# Minibinder variants against a Caulobacter zinc-binding domain protein

The target is a chemoreceptor zinc-binding domain-containing protein from Caulobacter, possibly a single domain of it. The site is largely helical, with adjoining loops, and mixes hydrophobic and charged side chains.

Target sequence: MWIGGGFGNRSETKLSQNSPMFEPEGLAMDFLEHAHQHTLIRETLGAAISEQRSFDARELKSDRLCPTGCWLHGEGSRRWAGNHAFLNLLEAHREFHLRAGEVAELAQRGATVEAQRALRNGTPFAHALADLNAAFRRMKAAASVAA

Starting minibinder, 94 residues: SELKKELEELRPMAEDAMRKAGEGGIIMKLIKKYLEKQFKKGEKLVKMLADPNLSSGDRKKAEKHVKNAQPDIRDVIKEVRKYVKEKEAKEKQQ

Modelled complex:
């Protein structure tokens, strides 16, 4: 059990037990959460295209603006410069946003069916997302060893 | 704690940056949710650090975790501010 809340969770018969608090997930970037965020980007983009909602393709093309991009180009760079798993993650993340931006540009031009097809399995976008998810897993493993 | 004070300082900075960024699209909405989540995580850790029964080892680990989250929040604020500046510069060219 985490030390939850700090108050009211005391055992009256025991000293504190070994706590798993501050496991790598609590001290390091949550790579699984960031992987899920990019799946959410795909799902949100797909829904926006199907509903013909407006969106800004420039936001999607940027590899610096999303929370993962902010970390990669900020604290991640400062801590992990030169690490092979980090460099692979940086490259895979840039490619994801490039491909997401291309899909968004198709939709902005009114090419709705083409944009929907570009999100499907077997497309450059789908390969970029798969590569990014693999890169997140590799980075998580590398961060666990370095810890 | 000093970490509590820093989170309290960062919140208005984040709110100001997001206000200047405006509605935005998919990514800006994701950033808004991400920042809210990061502040909630930080505040929970600060509350835990206020527990007088927390061991010195656990206290140090918790303080390091909050400190690491603060650089992440600062990085997000920095990138949003860049986005706002670039957007404003384009509007002035017209």
């Amino acid at each position: 059990m985490w030390i939850g809340g700090g108050f009211g969770n005391r055992s009256e018969t025991k000293l504190s037990q070994n706590s798993p608090m501050f496991e790598p997930e609590g001290l390091a970037m949550d790579f699984l959460e960031h992987a899920h965020q990019h799946t959410l980007i795909r799902e949100t983009l797909g829904a926006a295209i199907s509903e013909q909602r407006s969106f800004d393709a420039r936001e999607l093309k940027s590899d610096r603006l999303c929370p993962t991009g902010c970390w990669l180009h900020g604290e991640g760079s400062r801590r992990w410069a030169g690490n092979h798993a980090f460099l692979n993650l940086l490259e895979a993340h840039r490619e994801f946003h490039l491909r997401a931006g291309e899909v968004a540009e198709l939709a902005q031009r009114g090419a709705t069916v083409e944009a929907q097809r570009a999100l499907r399995n077997g497309t450059p976008f789908a390969h970029a997302l798969a590569d990014l998810n693999a890169a997140f897993r590799r980075m998580k493993a590398a961060a666990s060893v370095a810890a | 704690s000093e970490l509590k004070k820093e989170l309290e300082e960062l919140r208005p900075m984040a709110e100001d940056a997001m206000r200047k960024a405006g509605e935005g699209g998919i990514i800006m909405k994701l950033i808004k949710k991400y920042l809210e989540k990061q502040f909630k995580k930080g505040e929970k850790l600060v509350k835990m650090l206020a527990d007088p029964n927390l061991s010195s080892g656990d206290r140090k680990k918790a303080e390091k975790h909050v400190k690491n989250a603060q650089p992440d929040i600062r990085d997000v604020i920095k990138e949003v501010r860049k986005y706002v500046k670039e957007k404003e510069a384009k509007e002035k060219q017209q």

All structures and outcomes here are model predictions, not experimental results. Each step mutates the template, meaning the best binder so far, and is compared with it.

## Helix 2 and the binder's periphery

Step 1. The variant with I to M at position 27 and K to F at position 61 keeps about the same predicted affinity. In helix 2, M27 fills much the same hydrophobic site as isoleucine, against target I41, L60 and C66, but loses L65. In helix 3, F61 stays on target F22 and adds P24. The pose shifts, and the gains and losses appear to balance.

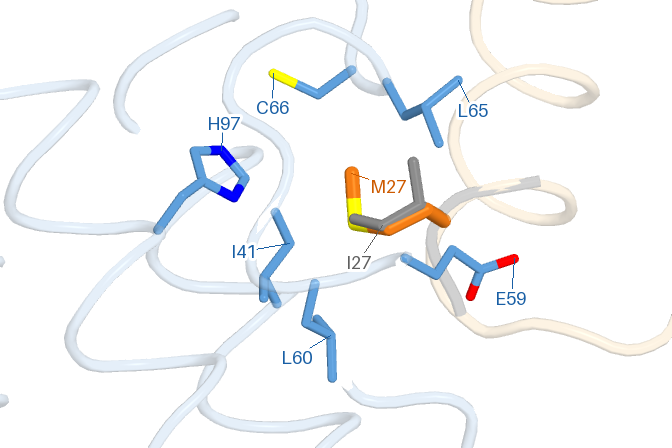
I to M at position 27, with the old side chain gray, the new one orange, and target I41, E59, L60, L65, C66 and H97 blue. Only one of the repeated predictions is pictured each time, with dashes for its possible hydrogen bonds; the text goes by what most predictions agree on, which may be fewer bonds.

Step 2. With Y to R at position 34 and K to H at position 90, the binder ends up with far worse predicted binding. Binder Y34 lies against target H34 and P67, whereas R34 only grazes the target in a different pose. H90 eases a like-charge pairing with target R58, so the lost aromatic ring is the likelier cause.

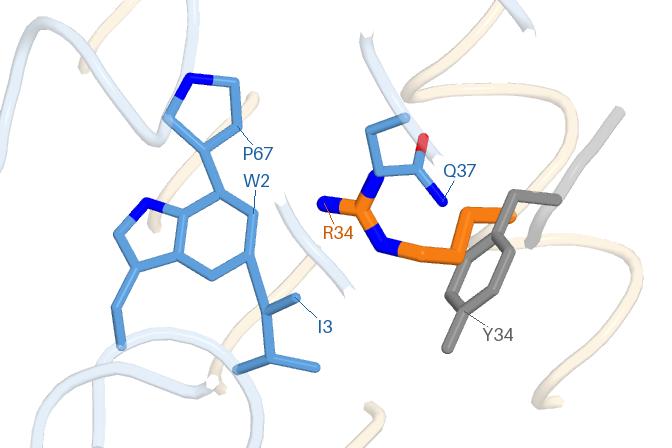
Y to R at position 34 near target W2, I3, Q37 and P67, with the old binder overlaid on the new pose.

Step 3. Think of L to V at position 54 with D to E at position 58 as neutral for predicted binding. Loop position 54 has no lasting contact either way, and position 58 in helix 3 gives up only a faint touch on target M21. Both seem peripheral, and the template stays.

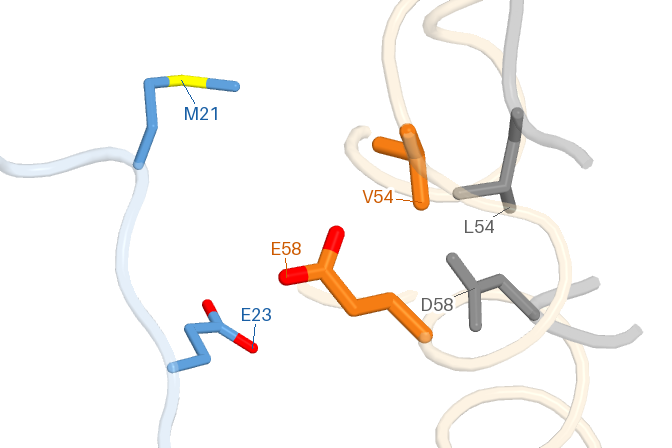
L to V at position 54 and D to E at position 58 with target M21 and E23, the old binder overlaid on the new pose.

## The start of helix 2 and the loop before it

Step 4. The variant with I to N at position 26 and M to K at position 48 is predicted to bind far less avidly than the template. Binder I26 rests on target T44 and L45, and binder M48 on target M21 and F22. The variant cannot be placed reliably, so its contacts are unknown, but polar side chains plausibly suit these largely nonpolar patches poorly.

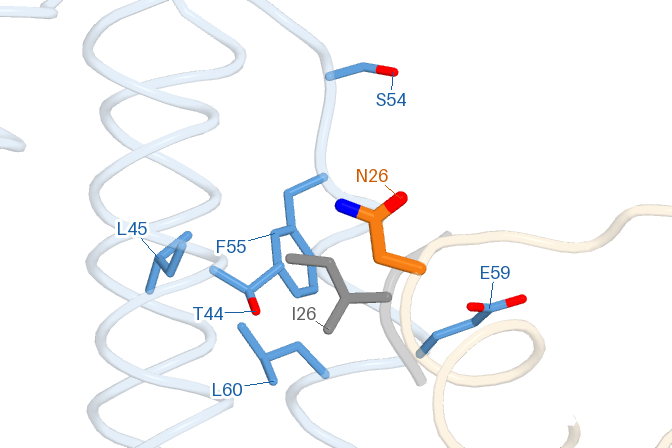
I to N at position 26, with target T44, L45, E59 and L60.

Step 5. Versus the template, I to V at position 26 with M to L at position 28 is predicted to bind about equally well. V26 keeps the old contacts and, in a shifted pose, adds target I41 and L60. L28 leaves target L65 but gains a backbone hydrogen bond to E59. These conservative hydrophobic swaps seem tolerated, though they are not carried forward.

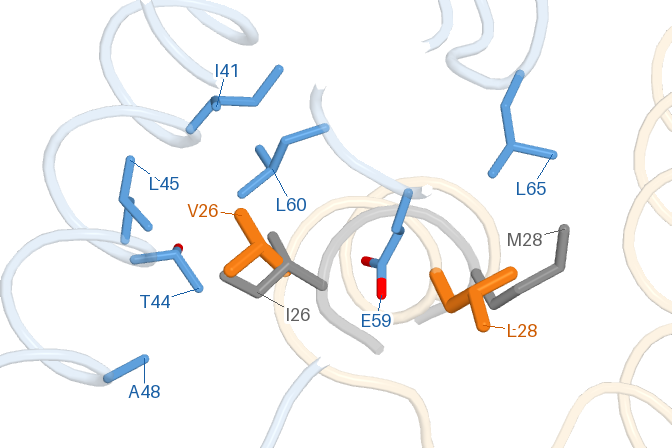
I to V at position 26 and M to L at position 28, with target I41, T44, L45, E59, L60 and L65.

Step 6. The predicted effect on affinity of G to K at position 25 with I to N at position 31 is beneficial. Loop residue K25 trades glycine's backbone hydrogen bond to target E59 for one to S54, and lies along target S54, F55 and D56. N31 keeps contact with target P67 and replaces packing against L65 with a hydrogen bond to its backbone, a natural partner for an amide. The pose shifts, and either mutation could be responsible. Both enter the template.

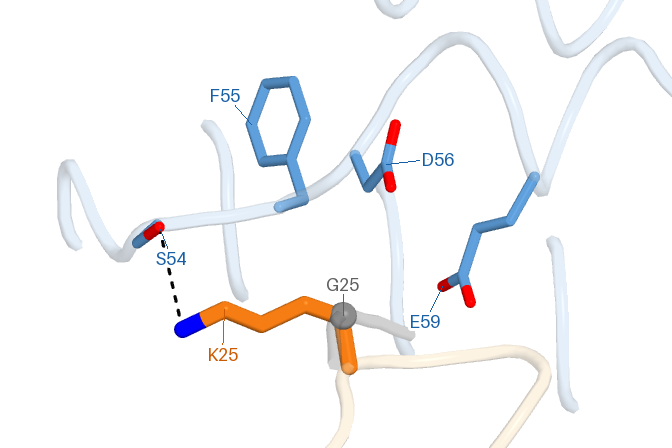
G to K at position 25, with target S54, F55, D56 and E59.

## Helices 2 and 3 around target C70

Step 7. The variant with N to F at position 31 and V to S at position 76 loses a great deal of predicted affinity. F31 touches target L65 and C70 but cannot make asparagine's hydrogen bond. In helix 3, S76 hardly reaches target C70, where valine makes nonpolar contact. Either loss may matter.

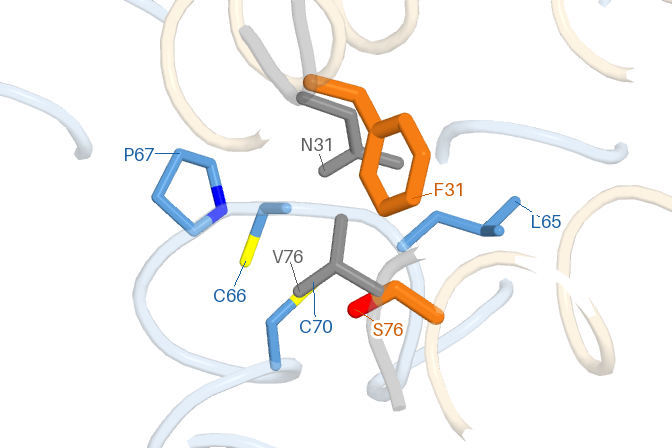
N to F at position 31 and V to S at position 76, with target L65, C66, P67 and C70.

Step 8. As for I to L at position 26 with D to N at position 75, the binder ends up binding far worse in the prediction. L26 adds target I41 but loses the backbone hydrogen bond to E59. Binder D75 forms a salt bridge with target R78 and a hydrogen bond to the backbone of target E75; neutral N75 gives up both and settles against target C70. The missing charge is a plausible cause, though leucine may contribute.

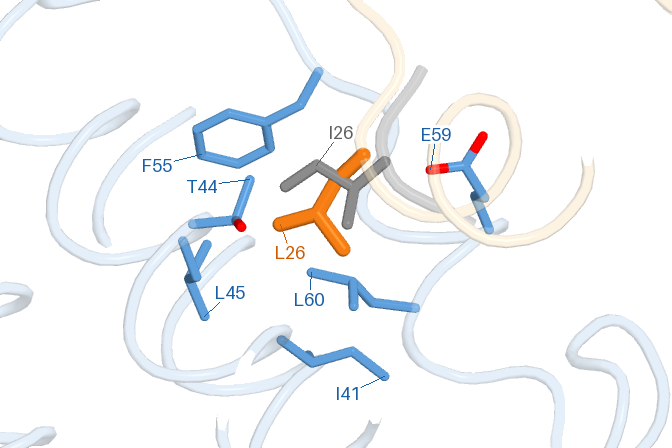
I to L at position 26, with target I41, T44, L45, F55, E59 and L60.

Step 9. Think of N to M at position 31 with K to W at position 61 as a downgrade to predicted binding. M31 spreads over target L65, C66, P67 and C70, while position 61 moves from target F22 to M21. The wider packing may not repay the lost hydrogen bond to the target L65 backbone, or the bulky tryptophan may carry its own cost.

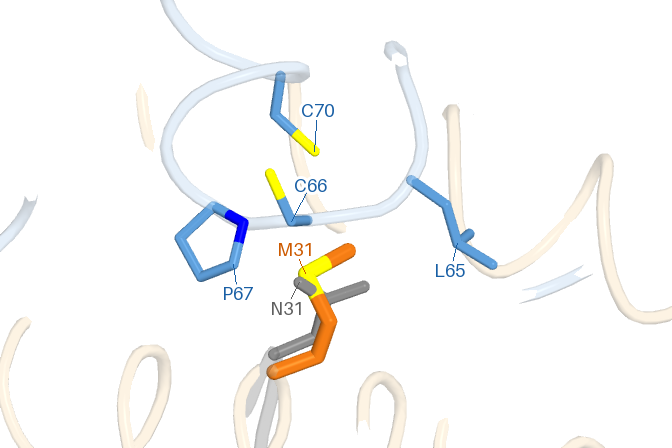
N to M at position 31, with target L65, C66, P67 and C70.

Step 10. The variant with K to H at position 64 and V to M at position 76 is expected to bind less avidly than the template. Position 64 goes from no stable contact to brushing target L27. M76 keeps target C70 and adds P67, but the pose shifts and binder K25 leaves target S54 and F55. The longer side chain at position 76 may be nudging the binder aside.

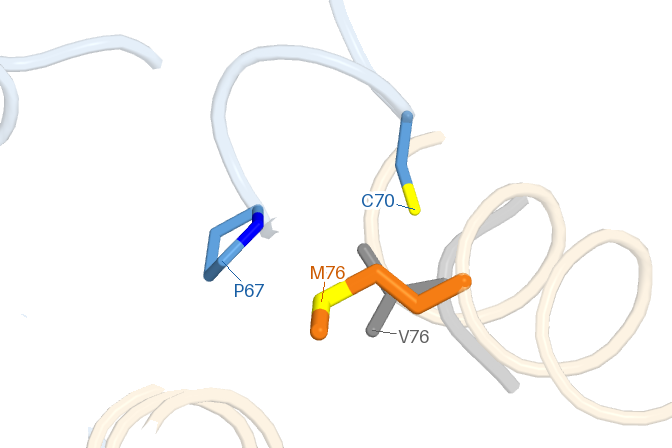
V to M at position 76, with target P67 and C70.

Step 11. Versus the template, N to D at position 31 with Y to R at position 83 is predicted to bind far worse. No dependable pose emerges, so only the old contacts offer clues. Aspartate lacks the amide with which N31 can donate a hydrogen bond to the target L65 backbone. Arginine replaces a helix 3 tyrosine that hydrogen-bonds to target D56 and lies against E59 and L65.

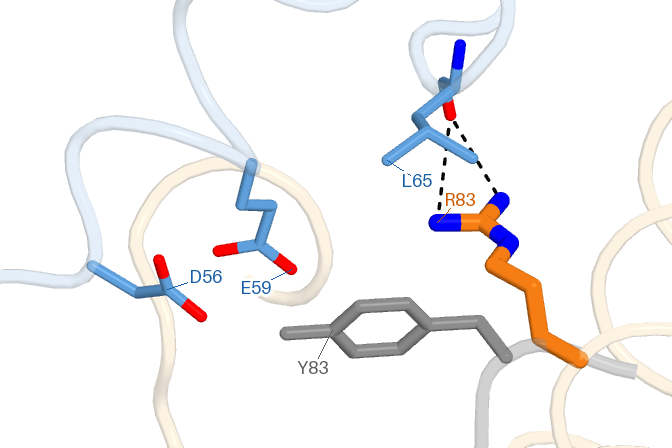
Y to R at position 83, with target D56, E59 and L65.

Step 12. The computed effect on affinity of K to N at position 64 with D to L at position 75 is strongly detrimental. Position 64 has no persistent contact before or after. L75 rests on target C70 in a shifted pose, without the bonds to target R78 and the E75 backbone. This echoes step 8 and suggests that the carboxylate matters.

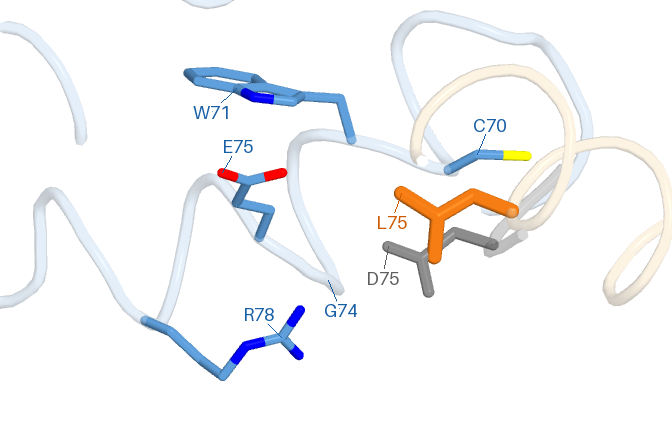
D to L at position 75, with target C70, W71, G74, E75 and R78.

## Along helix 2, from target E59 to E33

Step 13. The variant with K to G at position 25 and P to S at position 71 gains predicted affinity. G25 leaves target S54, F55 and D56 and recovers its backbone hydrogen bond to E59. S71 only skims target E75, which proline sits against, but removing a proline may let helix 3 form more regularly. Elsewhere, binder Y34 gains a hydrogen bond to target H34, and binder M28 regains its packing against target E59. The effects cannot be separated, and both mutations enter the template.

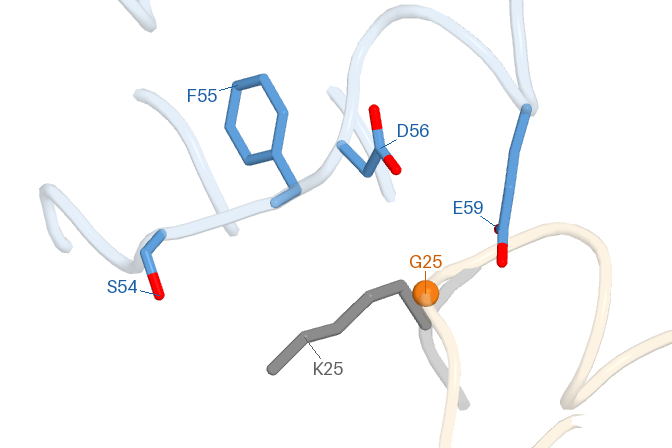
K to G at position 25, with target S54, F55, D56 and E59.

Step 14. With M to H at position 28 and K to Y at position 37, the binder ends up with far worse modelled binding. M28 covers target E59 and L65 and makes a backbone hydrogen bond to E59, while H28 retains only a slight touch on E59. Y37 gains a hydrogen bond to target D30 but loses lysine's salt bridge with E33. The pose shifts, and either loss could explain the drop.

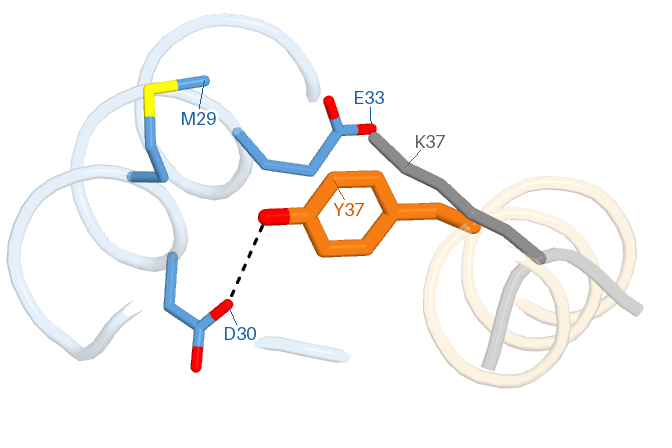
K to Y at position 37, with target M29, D30 and E33.

Step 15. Think of I to N at position 26 with N to D at position 31 as a large downgrade to predicted binding. The variant has no trustworthy pose, as with the variants carrying one of these mutations in steps 4 and 11. It probably lacks both the hydrophobic cover for target T44 and L45 and a donor for the target L65 backbone. The template is unchanged.

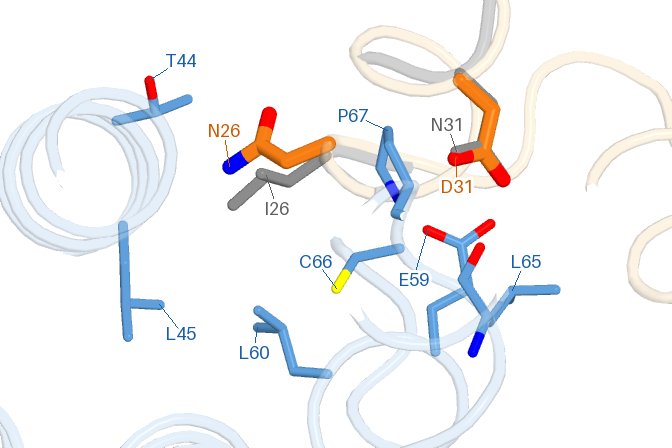
I to N at position 26 and N to D at position 31, overlaid on the template's pose, with target T44, L45, E59, L65 and P67.

## The whole interface

The best design is the template from step 13, predicted to bind far better than the start. Because position 25 returns to glycine, it differs only by I to N at position 31 and P to S at position 71.

Final sequence: SELKKELEELRPMAEDAMRKAGEGGIIMKLNKKYLEKQFKKGEKLVKMLADPNLSSGDRKKAEKHVKNAQSDIRDVIKEVRKYVKEKEAKEKQQ

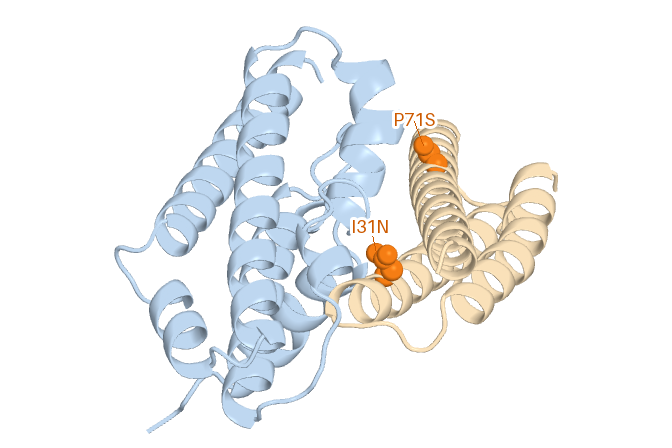
The final complex, with the target pale blue, the binder pale orange and side chains that differ from the start as orange spheres.

The predictions favor a hydrophobic start to helix 2, with binder I26, I27, M28 and L30 covering target I41, T44, L45, L60, L65 and P67, and the backbone from G25 to M28 hydrogen-bonding to target E59. Valine at 26, methionine at 27 and leucine at 28 appear tolerated. Further along, they favor a small amide at 31 for the target L65 backbone, tyrosine at 34 against target H34, and a positive charge at 37 opposite target E33.

On helix 3, they favor aspartate at 75 for target R78, compact valine at 76 against target C70, tyrosine at 83 by target D56 and L65, and possibly serine over proline at 71.

Since the mutations come in pairs, each preference is an inference. On that basis, the predictions argue against asparagine at 26, an acidic or large hydrophobic residue at 31, arginine in place of either interface tyrosine, and loss of the charge at 37 or 75.